The target is a GIY-YIG nuclease family protein from the Terrabacteria group.

Target sequence: MKGRVRGMEELLEKVNKLPEEPGVYLFKDDAGQVLYVGKAVSLRHRVRSYFQGSQSPKVLALLEKARDLAYIVTANEVEALVLEANLIKQHRPRYNVVLKDDKTYPY

Starting minibinder sequence: SPHYTPEQKAALIEQLKQFLDEWHEDSMEYYREQGASEEQLEEARQAFRKYRADKIAKARRILQ

Co-folded model of the target and the binder:
Amino acid sequence: MKGRVRGMEELLEKVNKLPEEPGVYLFKDDAGQVLYVGKAVSLRHRVRSYFQGSQSPKVLALLEKARDLAYIVTANEVEALVLEANLIKQHRPRYNVVLKDDKTYPY
Amino acid sequence: SPHYTPEQKAALIEQLKQFLDEWHEDSMEYYREQGASEEQLEEARQAFRKYRADKIAKARRILQ
């Protein structure tokens, strides 16, 4: 329990240092694998929202695994959209899915 | 947007389409390798079409 709480506190410290700029953020696990790529108009505000209020089961599962955060500031929201798509294509993050459940096809 | 020419706007939209289409094709290949049925593959195609359309529409609204 304390290890998870402490790892979450370190992640939240990184979140609070995010700039209020448009860009792309990457949630990573403890091995550095990219779990999720997202786009933001404000990196700080968007990423903070993951830790506020109730979250969907998919988001809870993501946050249970996330241990690190990287980000890239872009000049505007369109460049963030294009970069997001490129990084999703490149990394195939587990939590960037087009289907309604979090199961991958097939077993 | 006043910061892009019409040609630049079109190029950004095409680049977005290209990256989304590459992700779709890579995903379909992965699903096939994992033994997805034709019904599962069709479901994935339709979900991707919606995702792609939504992202492109958003980019166009921002570039307006």

All structures and binding outcomes described here are computational predictions, and none has been measured experimentally.

## Mutant 1

G35→I + K55→R replaces a binder loop glycine that grazes target P106 and a helix 2 lysine that forms a salt bridge with target E84. In this mutant, interaction with the target is predicted to be disfavoured. I35 finds no stable contact, while R55 keeps the bridge and meets target L81 but lies near the positive target K39. Charge repulsion or lost loop flexibility could be responsible. The starting design remains the current lead.

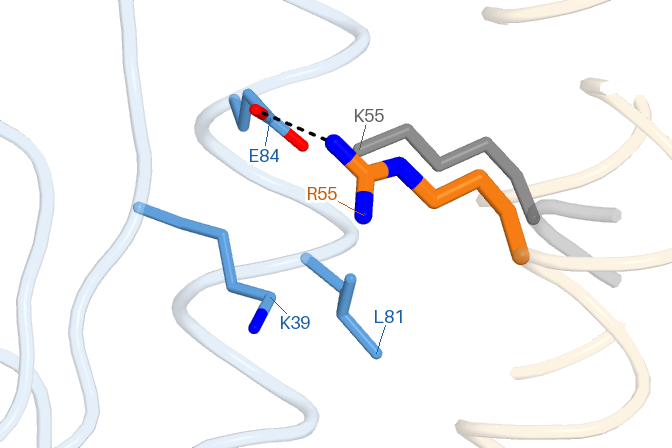
K55→R beside target K39, L81 and E84, with the old side chain in gray, the new one in orange and target residues in blue. Here and below, any dashes link polar atoms that lie close in one sampled model; the text goes by what most predictions agree on, which may be fewer bonds.

## Mutant 2

F19→S removes a helix 1 aromatic ring that rests on target V82, A85 and N86. The mutant's predicted affinity decreases. Serine still reaches A85 and hydrogen-bonds to N86, but loses V82. A small polar group is probably a poor substitute on this partly hydrophobic surface.

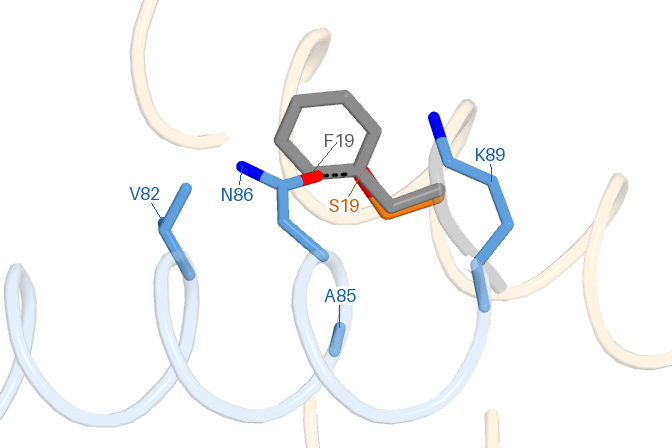
F19→S beside target V82, A85, N86 and K89.

## Mutant 3

L12→M + F19→S pairs the same serine with a change to the helix 1 leucine that touches target V78. Compared with the current lead, this binder shows a loss of predicted affinity. It cannot be placed reliably on the target, and since serine alone is already unfavourable, the effect of methionine is unclear.

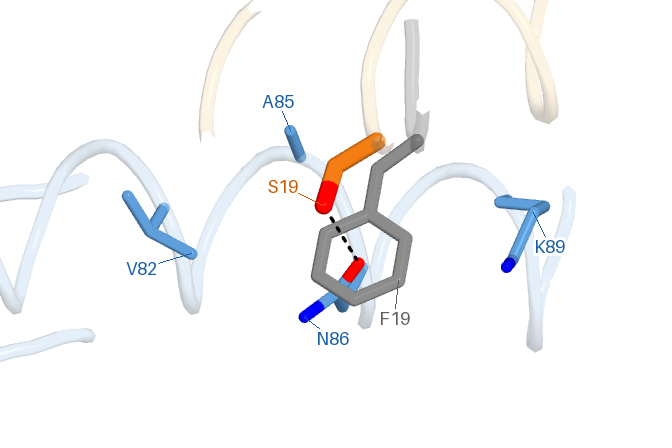
F19→S in the double mutant, with target V82, A85, N86 and K89.

## Mutant 4

Q15→W + K55→L alters a helix 1 glutamine lying against target V82 and the lysine paired with target E84. In the model, the pair appears to leave the binder far worse at binding. No dependable bound arrangement emerges. Tryptophan may crowd the interface, or leucine may sit poorly beside the acidic E84.

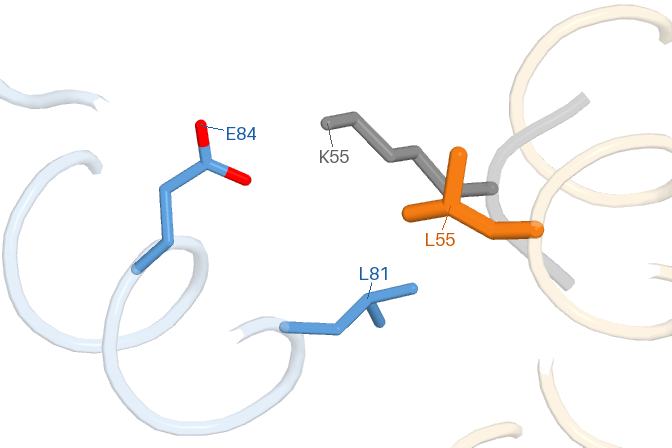
K55→L beside target L81 and E84.

## Mutant 5

Q40→K changes a helix 2 glutamine that only brushes target P106. Predicted binding is enhanced, and the mutant becomes the current lead. K40 lies against target L99, while binder I62 loses contact with target V78. The long aliphatic stem of lysine may supply useful packing in this particular design.

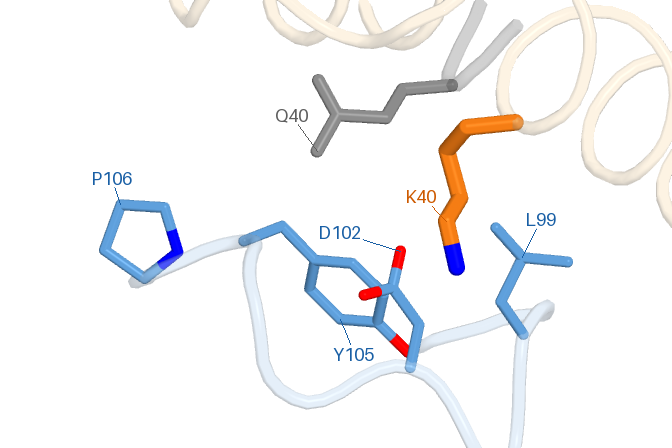
Q40→K beside target L99, D102, Y105 and P106.

## Mutant 6

F48→A + K58→V shortens two helix 2 residues. F48 contacts target V98, while K58 bridges to target E77, touches target L81 and sits near target K39. Interaction is predicted to be strongly disfavoured. The binding mode becomes uncertain, plausibly because aromatic packing and a salt bridge are removed together, although their contributions cannot be separated.

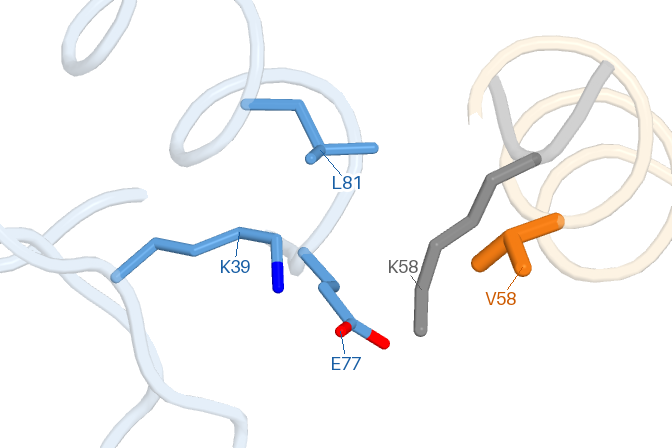
K58→V beside target K39, E77 and L81.

## Mutant 7

A59→Y + I62→H affects the end of helix 2, where A59 scarcely reaches target V78 and L81 and I62 rests on target E77. The mutant's computed affinity decreases sharply. No reliable complex is obtained. Two rings bearing polar groups may be difficult to accommodate against this largely aliphatic patch.

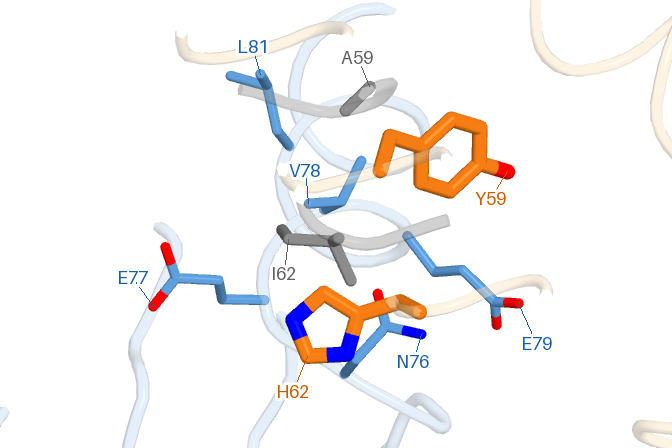
A59→Y + I62→H beside target E77, V78 and L81.

## Mutant 8

D26→W + Y31→K replaces, in helix 1, an aspartate salt-bridged to target R92 and a tyrosine touching target L99 and Y105. Relative to the current lead, the binder shows a large loss of predicted affinity. Its position on the target is unresolved. Tryptophan's bulk and the exchange of aromatic packing for a charge are both possible causes.

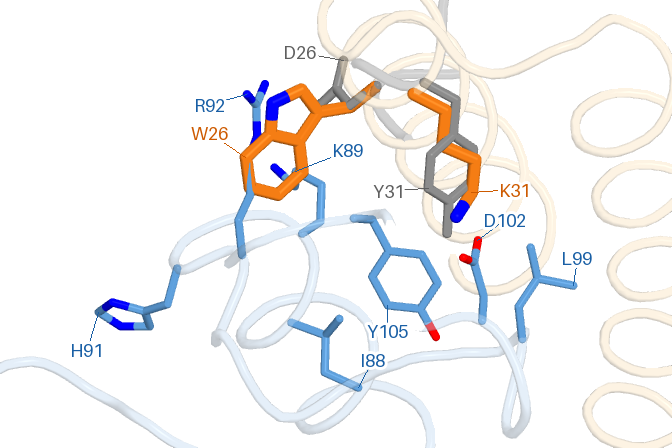
D26→W + Y31→K laid onto the earlier design's pose, near target R92, L99 and Y105.

## Mutant 9

D26→G + A59→L removes the aspartate paired with target R92 and enlarges the alanine at the edge of target V78 and L81. In the model, these mutations appear to leave the binder better at binding, and both join K40 in the current lead.

L59 now packs against V78 and L81, whereas G26 hardly meets R92. Binder L16 shifts from target V82 to L81, and binder I62 regains V78. Binder Y4 loses its hydrogen bond to target E79, and binder L20 leaves target A85. Fuller hydrophobic packing may outweigh the lost salt bridge, but neither mutation is tested alone.

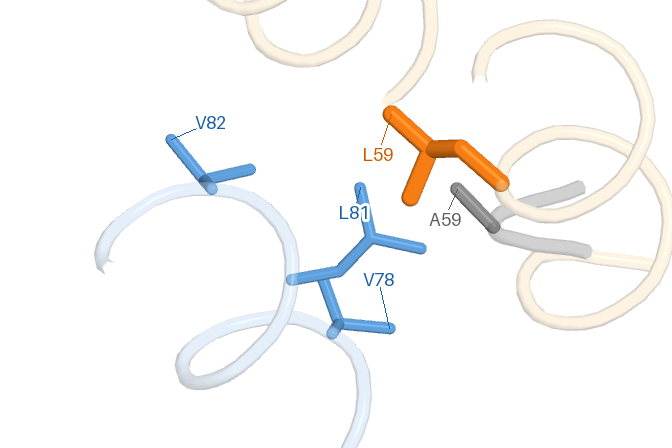
A59→L beside target V78, L81 and V82.

## Mutant 10

K58→E + I62→L reverses the charge of a lysine that bridges to target E77 but also touches target K39 and L81, and reshapes the residue covering target E77 and V78. Modelled binding is enhanced, and both mutations pass into the current lead. E58 forms a salt bridge with K39 and retains L81, while L62 keeps isoleucine's partners. Turning repulsion into attraction is a plausible explanation, though leucine's shape may also contribute.

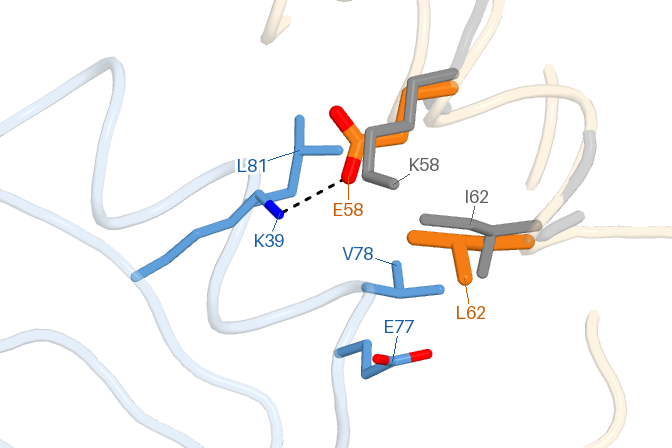
K58→E + I62→L beside target K39, E77, V78 and L81.

## Mutant 11

L16→Y + A47→E changes a helix 1 leucine on target L81 and a helix 2 alanine on target V98. Interaction is expected to be strongly disfavoured. Both contacts persist, Y16 adds target A85, and binder F19 and Y30 gain target I88 and P106, respectively. However, binder Q15 and F19 leave target V82, and binder Y4 loses its hydrogen bond to target N76. The pattern suggests that the larger tyrosine displaces helix 1.

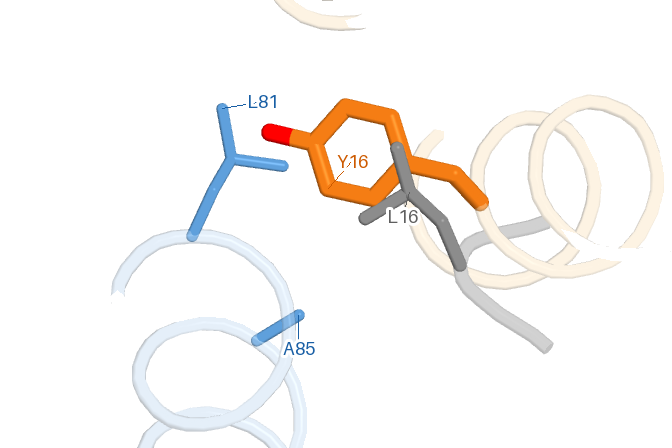
L16→Y beside target L81 and A85.

## Mutant 12

L59→F enlarges the binder leucine seated on target V78 and L81. The mutant's predicted affinity falls steeply. Phenylalanine keeps both partners and reaches target V82, but binder Q15 and F19 lose V82 and binder Y4 loses its bond to target N76. The ring probably overfills the site, gaining contact at its neighbours' expense.

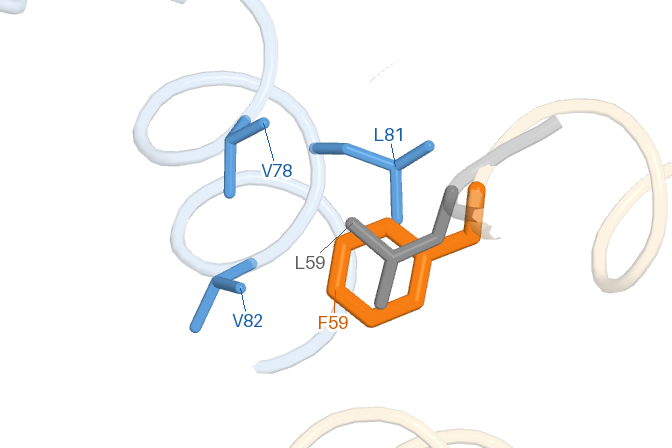
L59→F beside target V78, L81 and V82.

## Mutant 13

Y51→Q + K55→R replaces a helix 2 tyrosine on target V98 and the lysine that pairs with target E84 near target K39. Against the current lead, the binder shows a loss of computed affinity. Q51 makes no lasting contact, whereas R55 preserves the salt bridge, so lost aromatic packing is the likelier cause.

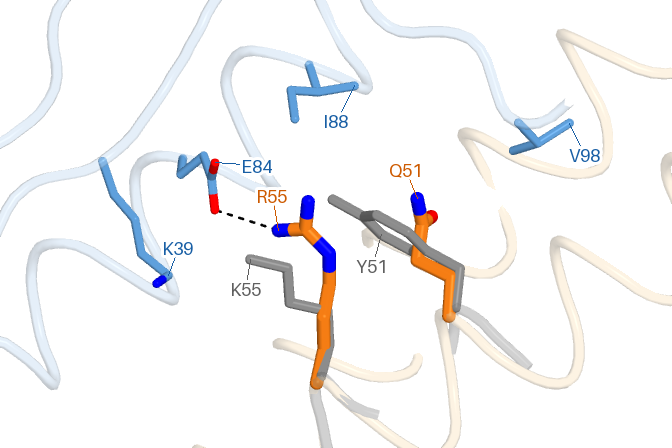
Y51→Q + K55→R beside target K39, E84, I88 and V98.

## Mutant 14

Y51→I + L62→W changes the same tyrosine along with the binder leucine on target E77 and V78. In the model, the pair appears to leave the binder much worse at binding. No trustworthy placement is found. Isoleucine may cover target V98 poorly, and tryptophan may be too large for its site.

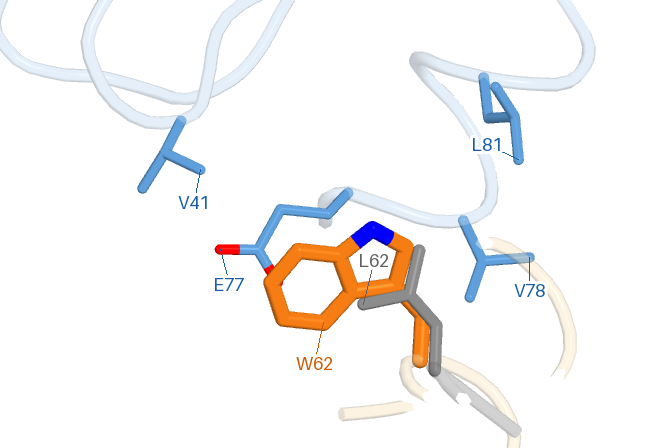
L62→W beside target V41, E77, V78 and L81.

## Mutant 15

Y30→E + K55→R alters a helix 1 tyrosine that skims target R92 and the lysine bridging to target E84. Predicted binding is essentially preserved, and the current lead stands. E30 remains marginal to R92, and R55 reproduces lysine's contacts, consistent with little change at the interface.

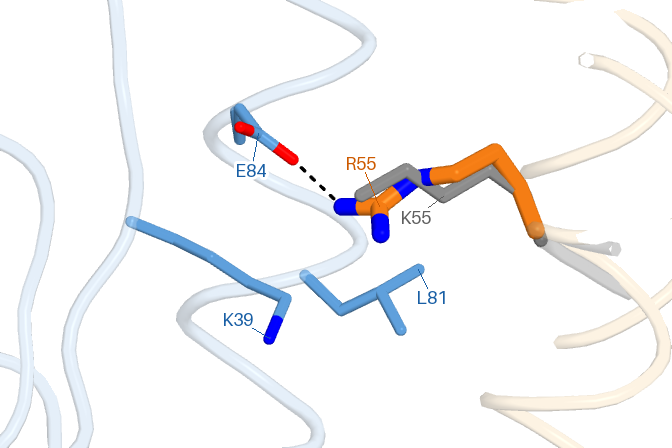
K55→R beside target K39, L81 and E84.

## Mutant 16

F19→A + K55→R combines the same arginine with removal of the binder ring that now spans target V82, A85, N86 and K89. Interaction is predicted to be largely unaffected, and the current lead is kept. A19 retains A85 and N86, and R55 still pairs with target E84. The contrast with serine may reflect alanine's nonpolar, helix-favouring character, or the mutations acquired in between.

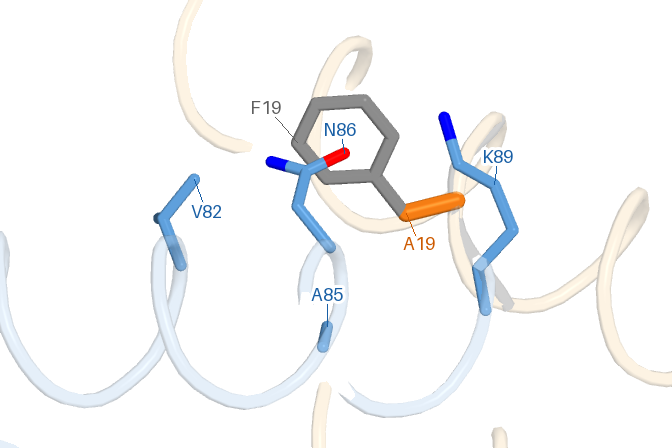
F19→A beside target V82, A85, N86 and K89.

## Mutant 17

A47→E + K55→R changes the binder residues contacting target V98 and E84, respectively. The mutant's predicted affinity is roughly maintained, and neither mutation is adopted. E47 still touches V98, while R55 stays near target K39 without bridging to E84, so that bridge seems dispensable here. Tolerance of E47 also points to L16→Y as the main liability in mutant 11.

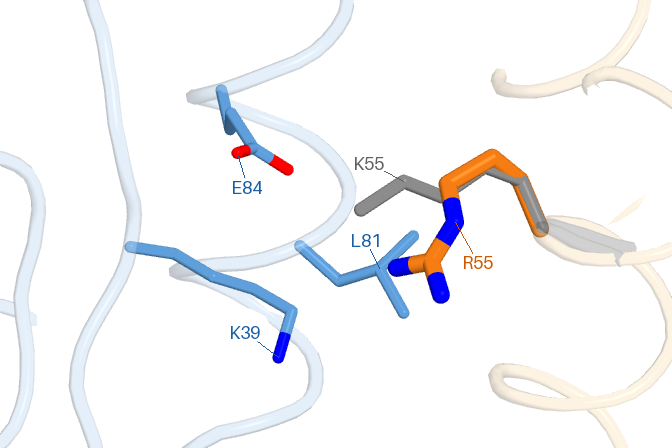
K55→R with target K39, L81 and E84.

## Mutant 18

K40→Q restores the original binder residue where lysine now only grazes target L99 and D101. Compared with the current lead, which is retained, the binder shows no appreciable change in predicted affinity. Q40 has no persistent partner. Lysine's earlier advantage may have faded as its packing on L99 loosened.

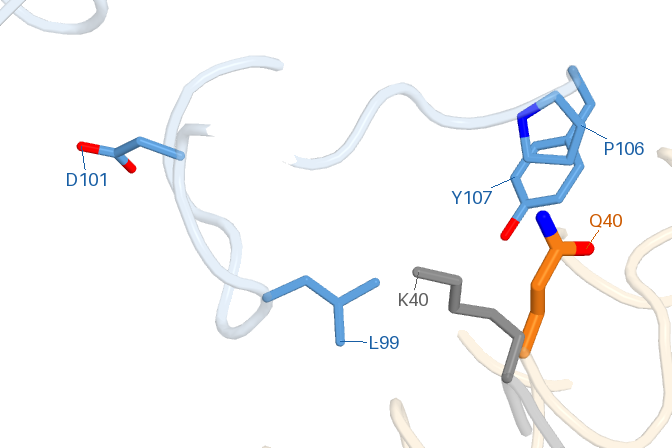
K40→Q beside target L99, D101, P106 and Y107.

## Mutant 19

K40→E reverses the charge of the same lysine, at the fringe of target L99 and D101. In the model, the mutation appears to leave the binder no better or worse at binding, and it is not carried forward. E40 forms a salt bridge with target K103, and binder Y30 gains target P106. These contacts bring no evident benefit, perhaps because they are peripheral and exposed to water.

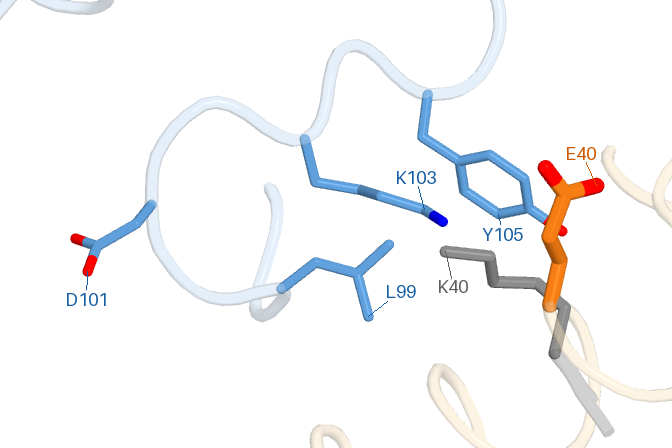
K40→E beside target L99, D101, K103 and Y105.

## Final design and interface preferences

The best design overall is mutant 10, which carries D26→G + Q40→K + K58→E + A59→L + I62→L and is predicted to bind far better than the starting design.

Final binder sequence: SPHYTPEQKAALIEQLKQFLDEWHEGSMEYYREQGASEEKLEEARQAFRKYRADKIAELRRLLQ

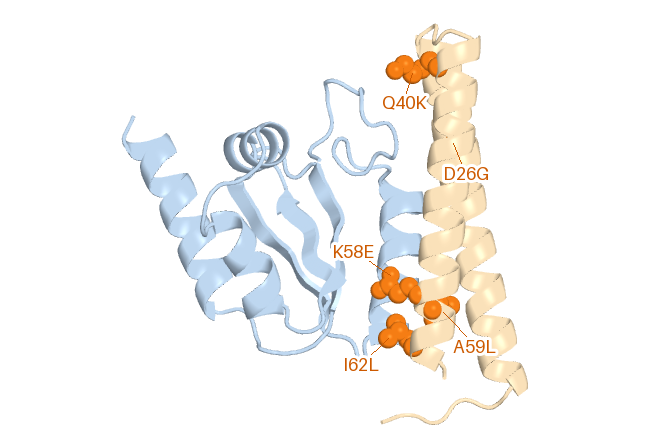
The final complex, with the target in pale blue, the binder in pale orange and side chains that differ from the start as orange spheres.

The predictions favour medium-sized aliphatic side chains against target V78 and L81, supplied by binder L16, L59, L62 and L63, together with an acidic residue at binder position 58 facing target K39. They also favour keeping binder F48 and Y51 as aromatics on target V98, although this evidence comes from paired mutations. Binder W23, against target I88, K89, R92 and V98, and binder E22, paired with K89, extend the modelled interface, as does the hydrogen bond from binder Y4 to target N76, but none of these is varied.

Other binder positions allow more latitude. Position 55 accepts lysine or arginine, position 19 accepts phenylalanine or, in the final background, alanine, and position 40 ends up indifferent to charge. Glycine is accommodated at position 26, where its backbone hydrogen-bonds to target R92 in the final model.

The predictions argue against serine at binder position 19 and, most clearly, against aromatic bulk at position 59 and probably 16. Tryptophan at 15, 26 or 62 also warrants caution, since each occurs in a double mutant with much weaker predicted binding. The favoured binder covers the target's hydrophobic helical face without overfilling it and complements the charges alongside.